# Side-chain swaps in a minibinder against a FecR domain protein

The target was a FecR domain-containing protein from Comamonadaceae, possibly one domain of a longer chain. Its binding site comprised a β-strand, parts of the neighbouring strands and loops, and a short helical segment.

Target sequence: MKITALPLTLALCFATAPLAGLAADASAAPPAAPAEGSATPAKSGTMKQVNGAVSVVDAQGVRRALKPGDAVAVADQVVTGPNGAASLVLRDGTTLMLGPDSQLEIKGFTYDAARQEGNVFLSMLRGTMRMITGLIGKAHPEAVKINTPTSLIGVLGTDFIVQAQGTP

Starting minibinder, 87 residues: DKAFYLAMVISNGDRPPSERLYRRLMRFLRDYREESDDDEDQEEFERRAARFLRRLNFEVWKKDGGITARLKKDGETTVRLSMRRNQ

This is the structural model for those sequences.
């Protein structure tokens, strides 16, 4: 009855190394680092017509004159002088036509052509703008918002004029 | 399609406009447009717009082919809903 001495000493060492230690799933996966080449601001649209004094002020406050073919981006402010007029077309085909003494900021623009989805967020700081809605507004009118200093404007339609709720 | 467009203006004095109010008003306009005939019906639009804004606790009156309203609670929030003929 001496053969039954328990040789459990070697089995215990293996039992303490369970394979369950890999249950920490998906808990600390870092997000993929963004590509460094994406630092360039995305183009929102292109100037089509430029008459008189028309300029842009970018997000850094840098002012430059605009001419036909020039790009505009989010955070740009397009400014027309007393004899100025301008038109621009956004990437979804939205057409914006500014009269004299006008100041428009592109506050946001996103566009997915495959889904015809996106957002158009404009701020009409002063003056007059005619807008012809593009593919975003045609598919999702609520995705087009126009601010003025004191108001928020929504439109269900294709061609309209926005005047900044301006001088009393 | 439709012979008209619908417009909405929210004014809030010096305060930022309410996003929630914007979404509610846009939903109303979209629902009206979906339910309406292709022809302009100014009177029906005004009746439905006024009823809707009163449920939101606005004081409502007609003005120039649209409905103007002021929120009773604060007296500062104003809304205008209008129907305009396409040109």
């Amino acid at each position: 009855m001496k053969i039954t001495a328990l040789p459990l000493t070697l089995a215990l060492c293996f039992a303490t190394a369970p394979l369950a230690g890999l249950a920490a799933d998906a808990s600390a996966a870092p997000p993929a680092a963004p590509a460094e080449g994406s630092a360039t601001p995305a183009k929102s649209g292109t100037m089509k017509q430029v008459n008189g004094a028309v300029s842009v002020v970018d997000a850094q406050g840098v002012r430059r004159a605009l001419k036909p073919g020039d790009a505009v981006a989010v955070a740009d402010q397009v400014v027309t002088g007393p004899n100025g007029a301008a038109s621009l077309v956004l990437r979804d085909g939205t057409t914006l036509m500014l009269g004299p003494d006008s100041q428009l900021e592109i506050k946001g623009f996103t566009y997915d052509a495959a889904r015809q989805e996106g957002n158009v967020f404009l701020s009409m700081l002063r003056g007059t703008m005619r807008m012809i809605t593009g593919l975003i507004g045609k598919a999702h009118p609520e995705a087009v918002k126009i601010n003025t200093p004191t108001s928020l404007i929504g439109v269900l339609g294709t061609d309209f004029i926005v005047q900044a709720q301006g001088t009393p | 399609d439709k012979a008209f467009y619908l417009a909405m203006v929210i004014s809030n004095g010096d305060r930022p406009p309410s996003e929630r109010l914007y979404r509610r008003l846009m939903r109303f306009l979209r629902d009206y447009r979906e339910e309406s005939d292709d022809d302009e019906d100014q009177e029906e639009f005004e009746r439905r717009a006024a009823r809707f804004l009163r449920r939101l606790n606005f004081e409502v009156w007609k003005k120039d082919g649209g409905i103007t309203a002021r929120l009773k609670k604060d007296g500062e929030t104003t809304v205008r809903l209008s129907m305009r003929r396409n040109q």

All structures and binding effects described here were computed, and none was measured experimentally.

In the starting model, the binder's first strand paired with the target strand, forming backbone hydrogen bonds from Leu6, Met8 and Ile10 to target Leu156, Gly154 and Leu152, respectively. The binder's first helix lay over the same strand and reached target Pro141, Glu142, Val144 and Lys145. Each variant was made from, and compared with, the best design so far, called the baseline.

## The centre of the strand pair

The swap M8L replaced binder Met8, whose backbone bonded to target Gly154. It gave a predicted gain and entered the baseline. Leu8 kept the bond, while the binder shifted and its Val9 lost contact with target Ile153. These contacts did not explain the gain, although a shorter side chain may have been easier to accommodate.

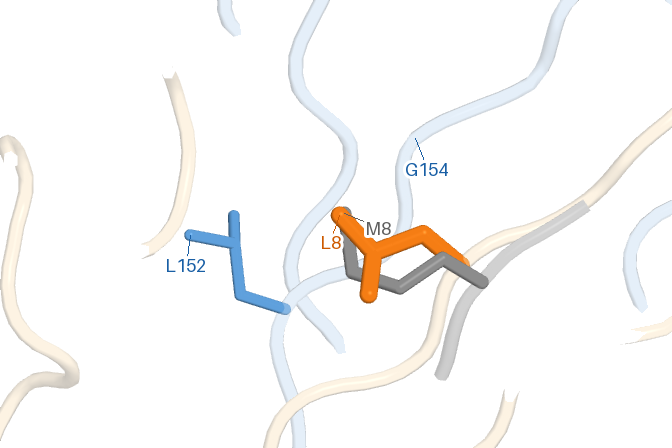
M8L near target Leu152 and Gly154, with the old side chain in gray, the new one in orange and target residues in blue. These views use one predicted model apiece and draw its polar contacts as dashes; the discussion ignores those that don't recur across predictions.

L8Y put an aromatic ring at the same position, where leucine held the bond to target Gly154. This variant was a poorer predicted binder, so Leu8 stayed. Tyr8 touched target Ile153 but lost the backbone bond, and binder Met26, Leu29 and Arg30 left target Leu156. The bulky ring probably pushed the binder out of position.

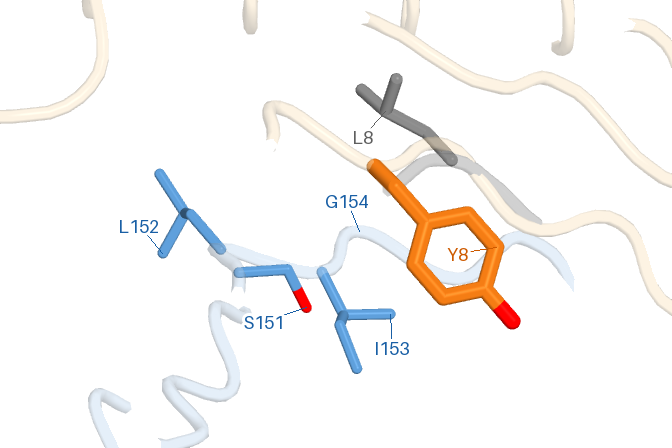
L8Y beside target Ser151, Leu152, Ile153 and Gly154.

## Between target Leu156 and the helical segment

L6M and R30F were made together. Binder Leu6 had bonded to the backbone of target Leu156, while Arg30, on the first helix, touched that leucine and formed a salt bridge with target Glu142. The pair was expected to hurt binding and was dropped. Met6 kept the bond and rested against Leu156, and Phe30 met target Pro141 and Leu156 without the salt bridge. Added nonpolar contact was apparently not enough to help, but neither swap could be blamed individually.

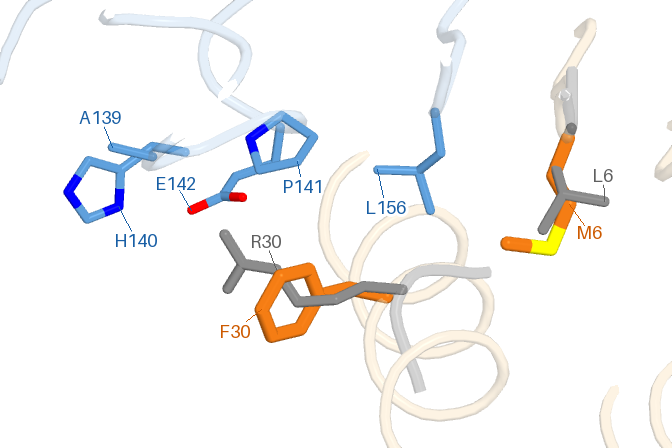
R30F and L6M with target Ala139 through Glu142 and Leu156.

Another variant combined L6M, opposite target Leu156, with M26R. Binder Met26 had reached from the first helix to target Pro141, Glu142, Gly154 and Leu156. The result was a large predicted loss. Arg26 hydrogen-bonded to the Pro141 backbone and still touched Glu142 and Leu156, while Met6 again bonded to and touched Leu156. The binder moved, however, breaking its Tyr22 bond to target Val144 and its Arg30 salt bridge. A charge may have suited this largely nonpolar patch poorly, though M26R was not tested alone.

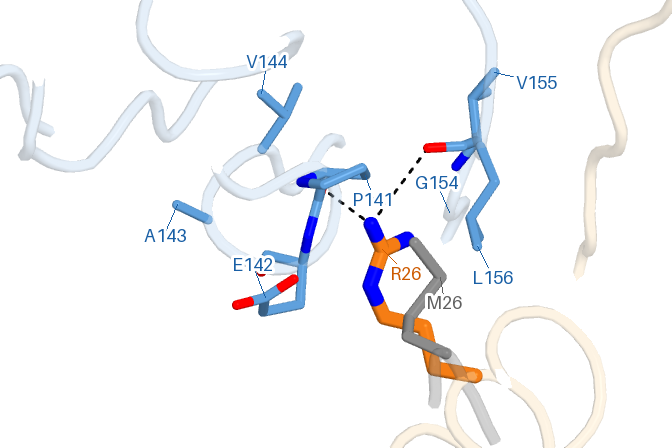
M26R among target Pro141 through Val144 and Gly154 through Leu156.

## The strand pair near target Leu152

I10S and S11H changed adjacent binder residues: Ile10 had paired with target Leu152, and Ser11 had hydrogen-bonded to the backbone of target Thr150. Together they were predicted to destabilize the complex severely. Ser10 bonded to target Ser151 instead, and His11 only grazed Thr150. The strand appeared to slip out of register, with binder Tyr5 replacing Leu6 as the partner of target Leu156. Losing a strand-favoring isoleucine or the serine's hydrogen bond could have contributed.

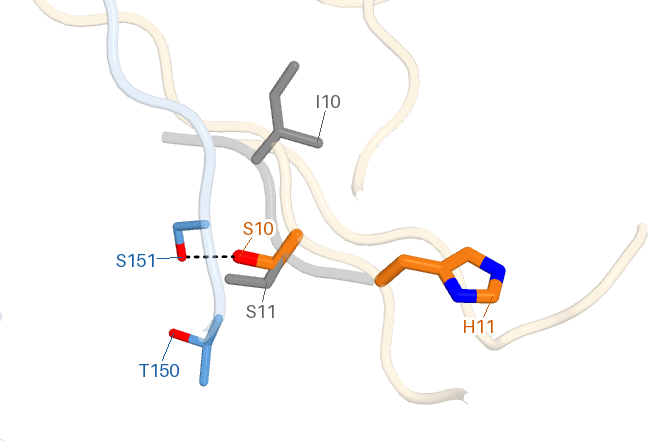
I10S and S11H near target Thr150 and Ser151, with the old binder overlaid on the new pose.

I10V shortened the binder residue paired with target Leu152, and the accompanying L29Y enlarged a helix residue that had touched target Leu156. The variant was a much poorer predicted binder. It could not be placed reliably on the target, so its contacts offered no explanation. Crowding by the tyrosine was one possibility, but the valine could also have been responsible.

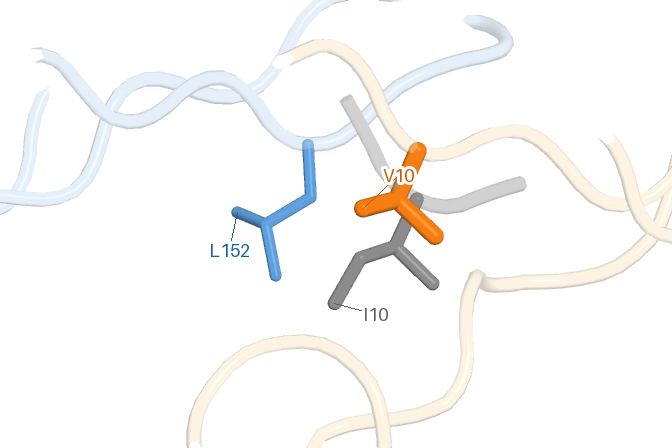
I10V with target Leu152.

## The helix face over the target strand

R33Y exchanged a binder arginine that had lain against target Leu156. The swap was expected to help, and it joined Leu8 in the baseline. Tyr33 contacted the same leucine. A flat, uncharged ring probably covered that hydrophobic side chain better than a flexible, charged arginine had.

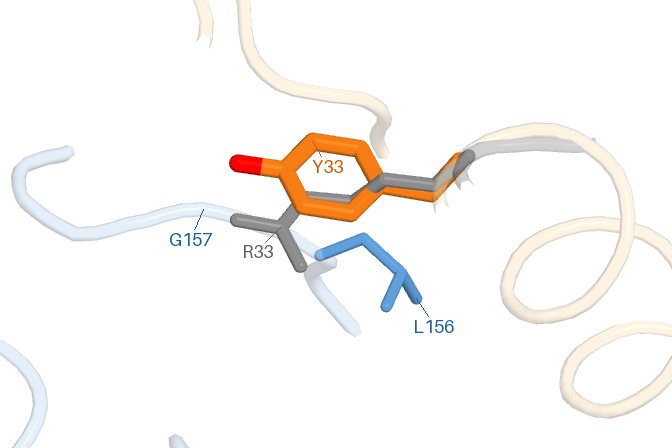
R33Y near target Leu156 and Gly157, with the old binder overlaid on the new pose.

I10Q was combined with Y22R. Binder Ile10 had paired with target Leu152, while Tyr22 had bonded to the backbone of target Val144 and touched Lys145, Leu152 and Gly154. A large predicted loss followed. Gln10 lay against target Thr150 and Ser151, and Arg22 kept only the Lys145 and Leu152 contacts. The strand slipped, pairing binder Tyr5 and Ala7 with target Leu156 and Gly154. Both the polar strand residue and a positive charge beside Lys145 were plausible causes.

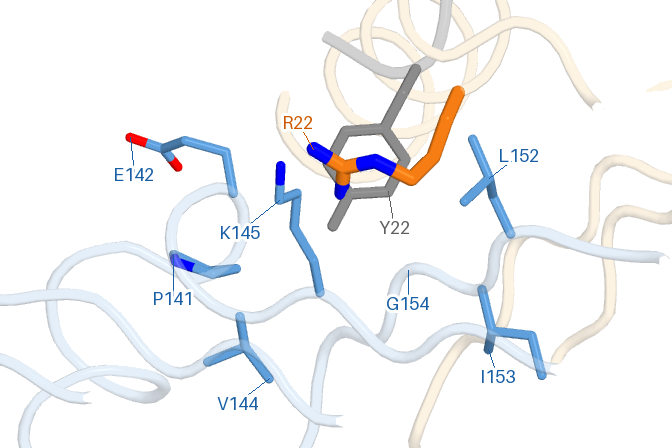
Y22R with target residues including Val144, Lys145, Leu152 and Gly154.

Y22S alone removed the binder ring that spanned target Val144, Lys145, Leu152 and Gly154. It was predicted to destabilize the complex greatly. Ser22 scarcely reached Leu152, binder Pro17 lost its contact with that residue, and binder Met26 parted from target Pro141 and Glu142. Tyrosine therefore seemed to fill space and support neighbouring contacts, and serine was likely too short to deliver its hydroxyl to Val144.

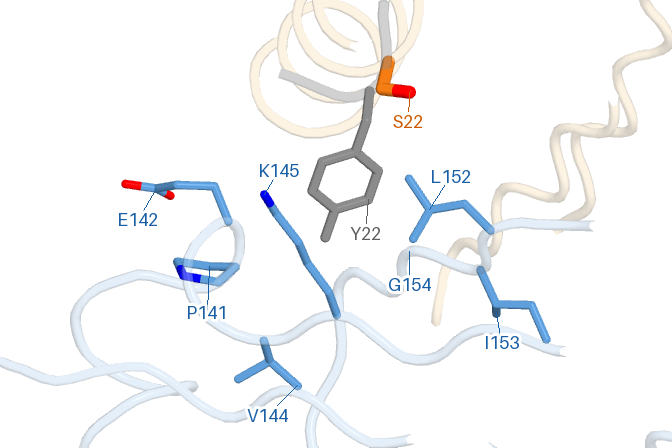
Y22S with target residues including Pro141, Glu142, Val144, Lys145 and Leu152.

## Around target Gly154 and Leu156

L6K introduced a charge where binder Leu6 both bonded to the backbone of target Leu156 and nestled against it. This was expected to hurt binding badly. Lys6 retained only the backbone bond, and binder Met26 and Arg30 also lost contact with Leu156. Lysine probably disrupted the hydrophobic cluster around that leucine.

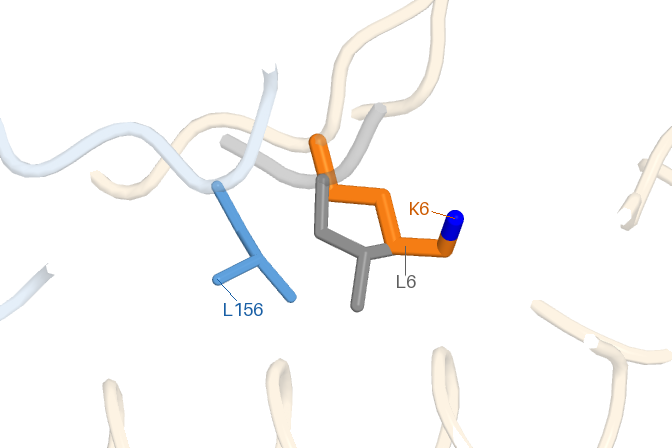
L6K opposite target Leu156.

M26T shortened the binder side chain that bridged target Pro141 and Glu142 to Gly154 and Leu156. The predicted loss was large. Thr26 touched only Pro141 and Glu142, suggesting that it lacked the reach to cover the target strand as well.

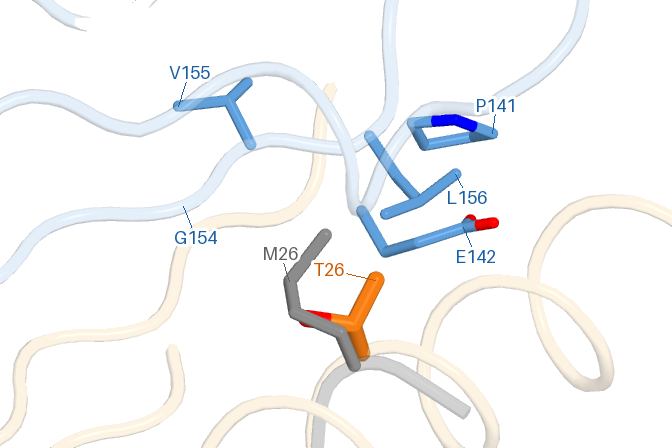
M26T with target Pro141, Glu142 and Gly154 through Leu156.

L8A and L56S were introduced together. Binder Leu8 had bonded to target Gly154, whereas Leu56, on the second helix, had no consistent target contact. The variant was a better predicted binder, and both swaps were carried forward. Ala8 preserved the backbone bond, Ser56 made no lasting contact, and binder Met26 gained contact with target Val155. A small residue at position 8 may have let the helix settle closer, consistent with the earlier swaps there, but an effect of Ser56 could not be excluded.

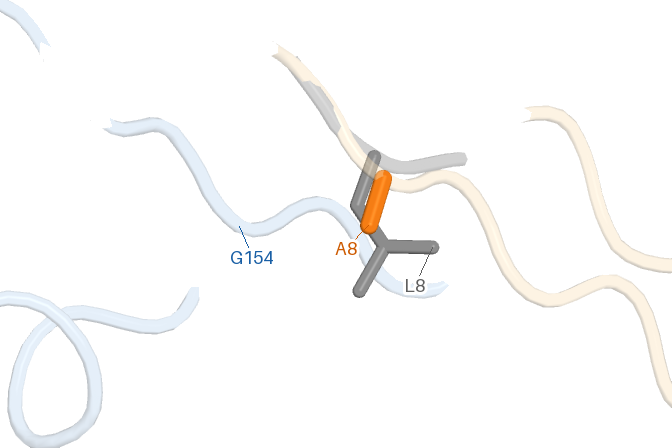
L8A opposite target Gly154.

M26V placed a branched, nonpolar residue where binder methionine now touched target Pro141, Glu142, Gly154, Val155 and Leu156. It produced a far poorer predicted binder. Like threonine, Val26 kept only Pro141 and Glu142. Hydrophobicity alone thus appeared insufficient: both replacements were short, and both had β-branching, which helices tend to disfavor.

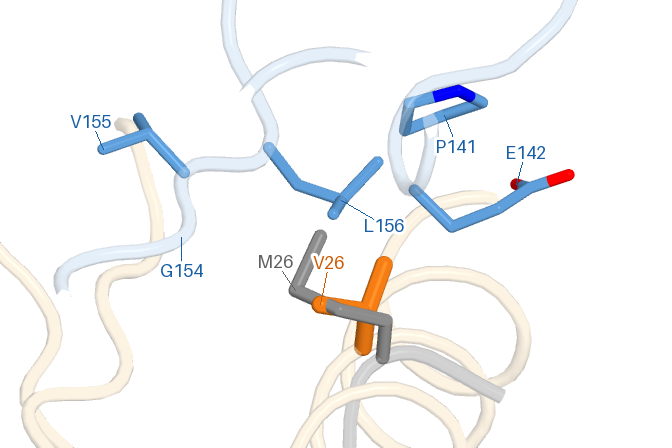
M26V with target Pro141, Glu142 and Gly154 through Leu156.

## Arginines on the binder's helices

R48A trimmed a second-helix arginine that had no persistent contact with the target. Predicted binding was essentially unchanged, and the baseline was retained. Ala48 did not engage the target either, which probably explained the neutral result.

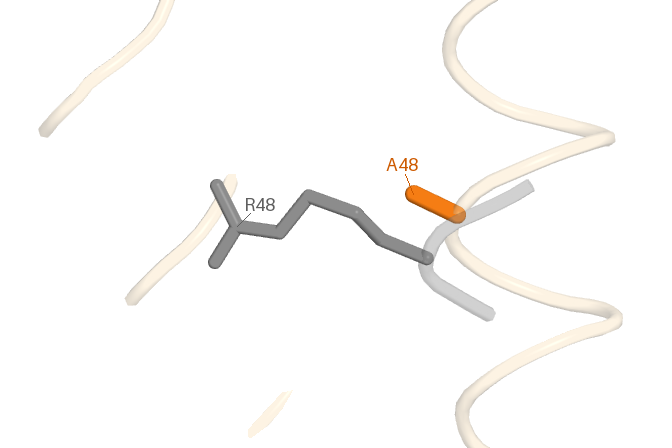
R48A on the binder, with no target residue near enough to be drawn.

R30S removed a binder side chain that hydrogen-bonded to the backbone of target Ala139, formed a salt bridge with Glu142 and touched Leu156. The swap made no appreciable predicted difference, so Arg30 stayed. Ser30 only brushed Leu156. The lost contacts did not account for this tolerance, although polar interactions at an interface edge often add little because water competes for them.

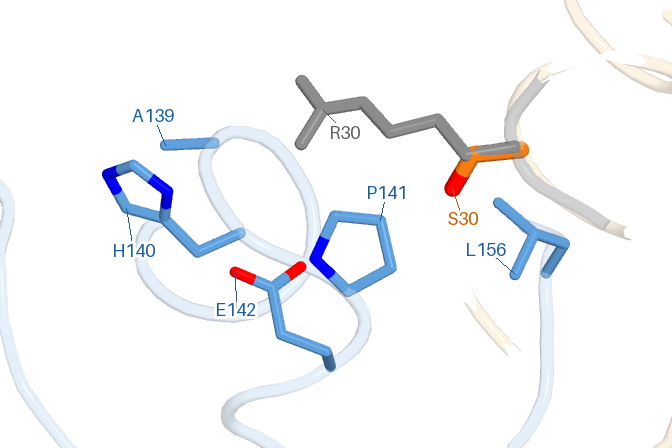
R30S with target Ala139 through Glu142 and Leu156.

## The whole interface

The best design was the baseline established by L8A and L56S. It differed from the start by M8A, R33Y and L56S and was a far better predicted binder, with a confidently modelled interface.

Final sequence: DKAFYLAAVISNGDRPPSERLYRRLMRFLRDYYEESDDDEDQEEFERRAARFLRRSNFEVWKKDGGITARLKKDGETTVRLSMRRNQ

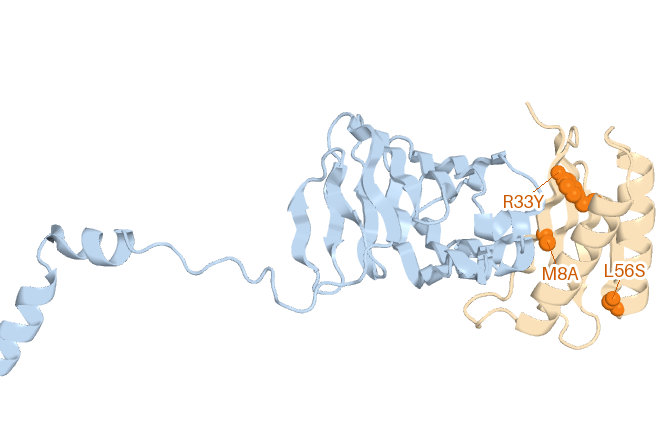
The final complex, with the target in pale blue, the binder in pale orange and side chains that differ from the start as orange spheres.

Overall, the predictions favored a binder strand whose positions 6, 8 and 10 paired in register with target Leu156, Gly154 and Leu152. Position 6 preferred nonpolar leucine to lysine. Position 8 suited leucine or, alongside Ser56, alanine, but not bulky tyrosine. Ile10 was best retained, although it was only ever changed together with another residue.

On the first helix, the predictions favored Tyr22 for its ring and its hydrogen bond to target Val144, and a long, unbranched, nonpolar Met26 linking the target's helical segment to its strand. Binder Leu6, Leu29 and an aromatic Tyr33 completed the hydrophobic cover of target Leu156, while the polar contacts of binder Arg30 appeared dispensable. The changes to avoid were short side chains at positions 22 and 26, bulk at position 8, and new charge within the nonpolar centre of the interface.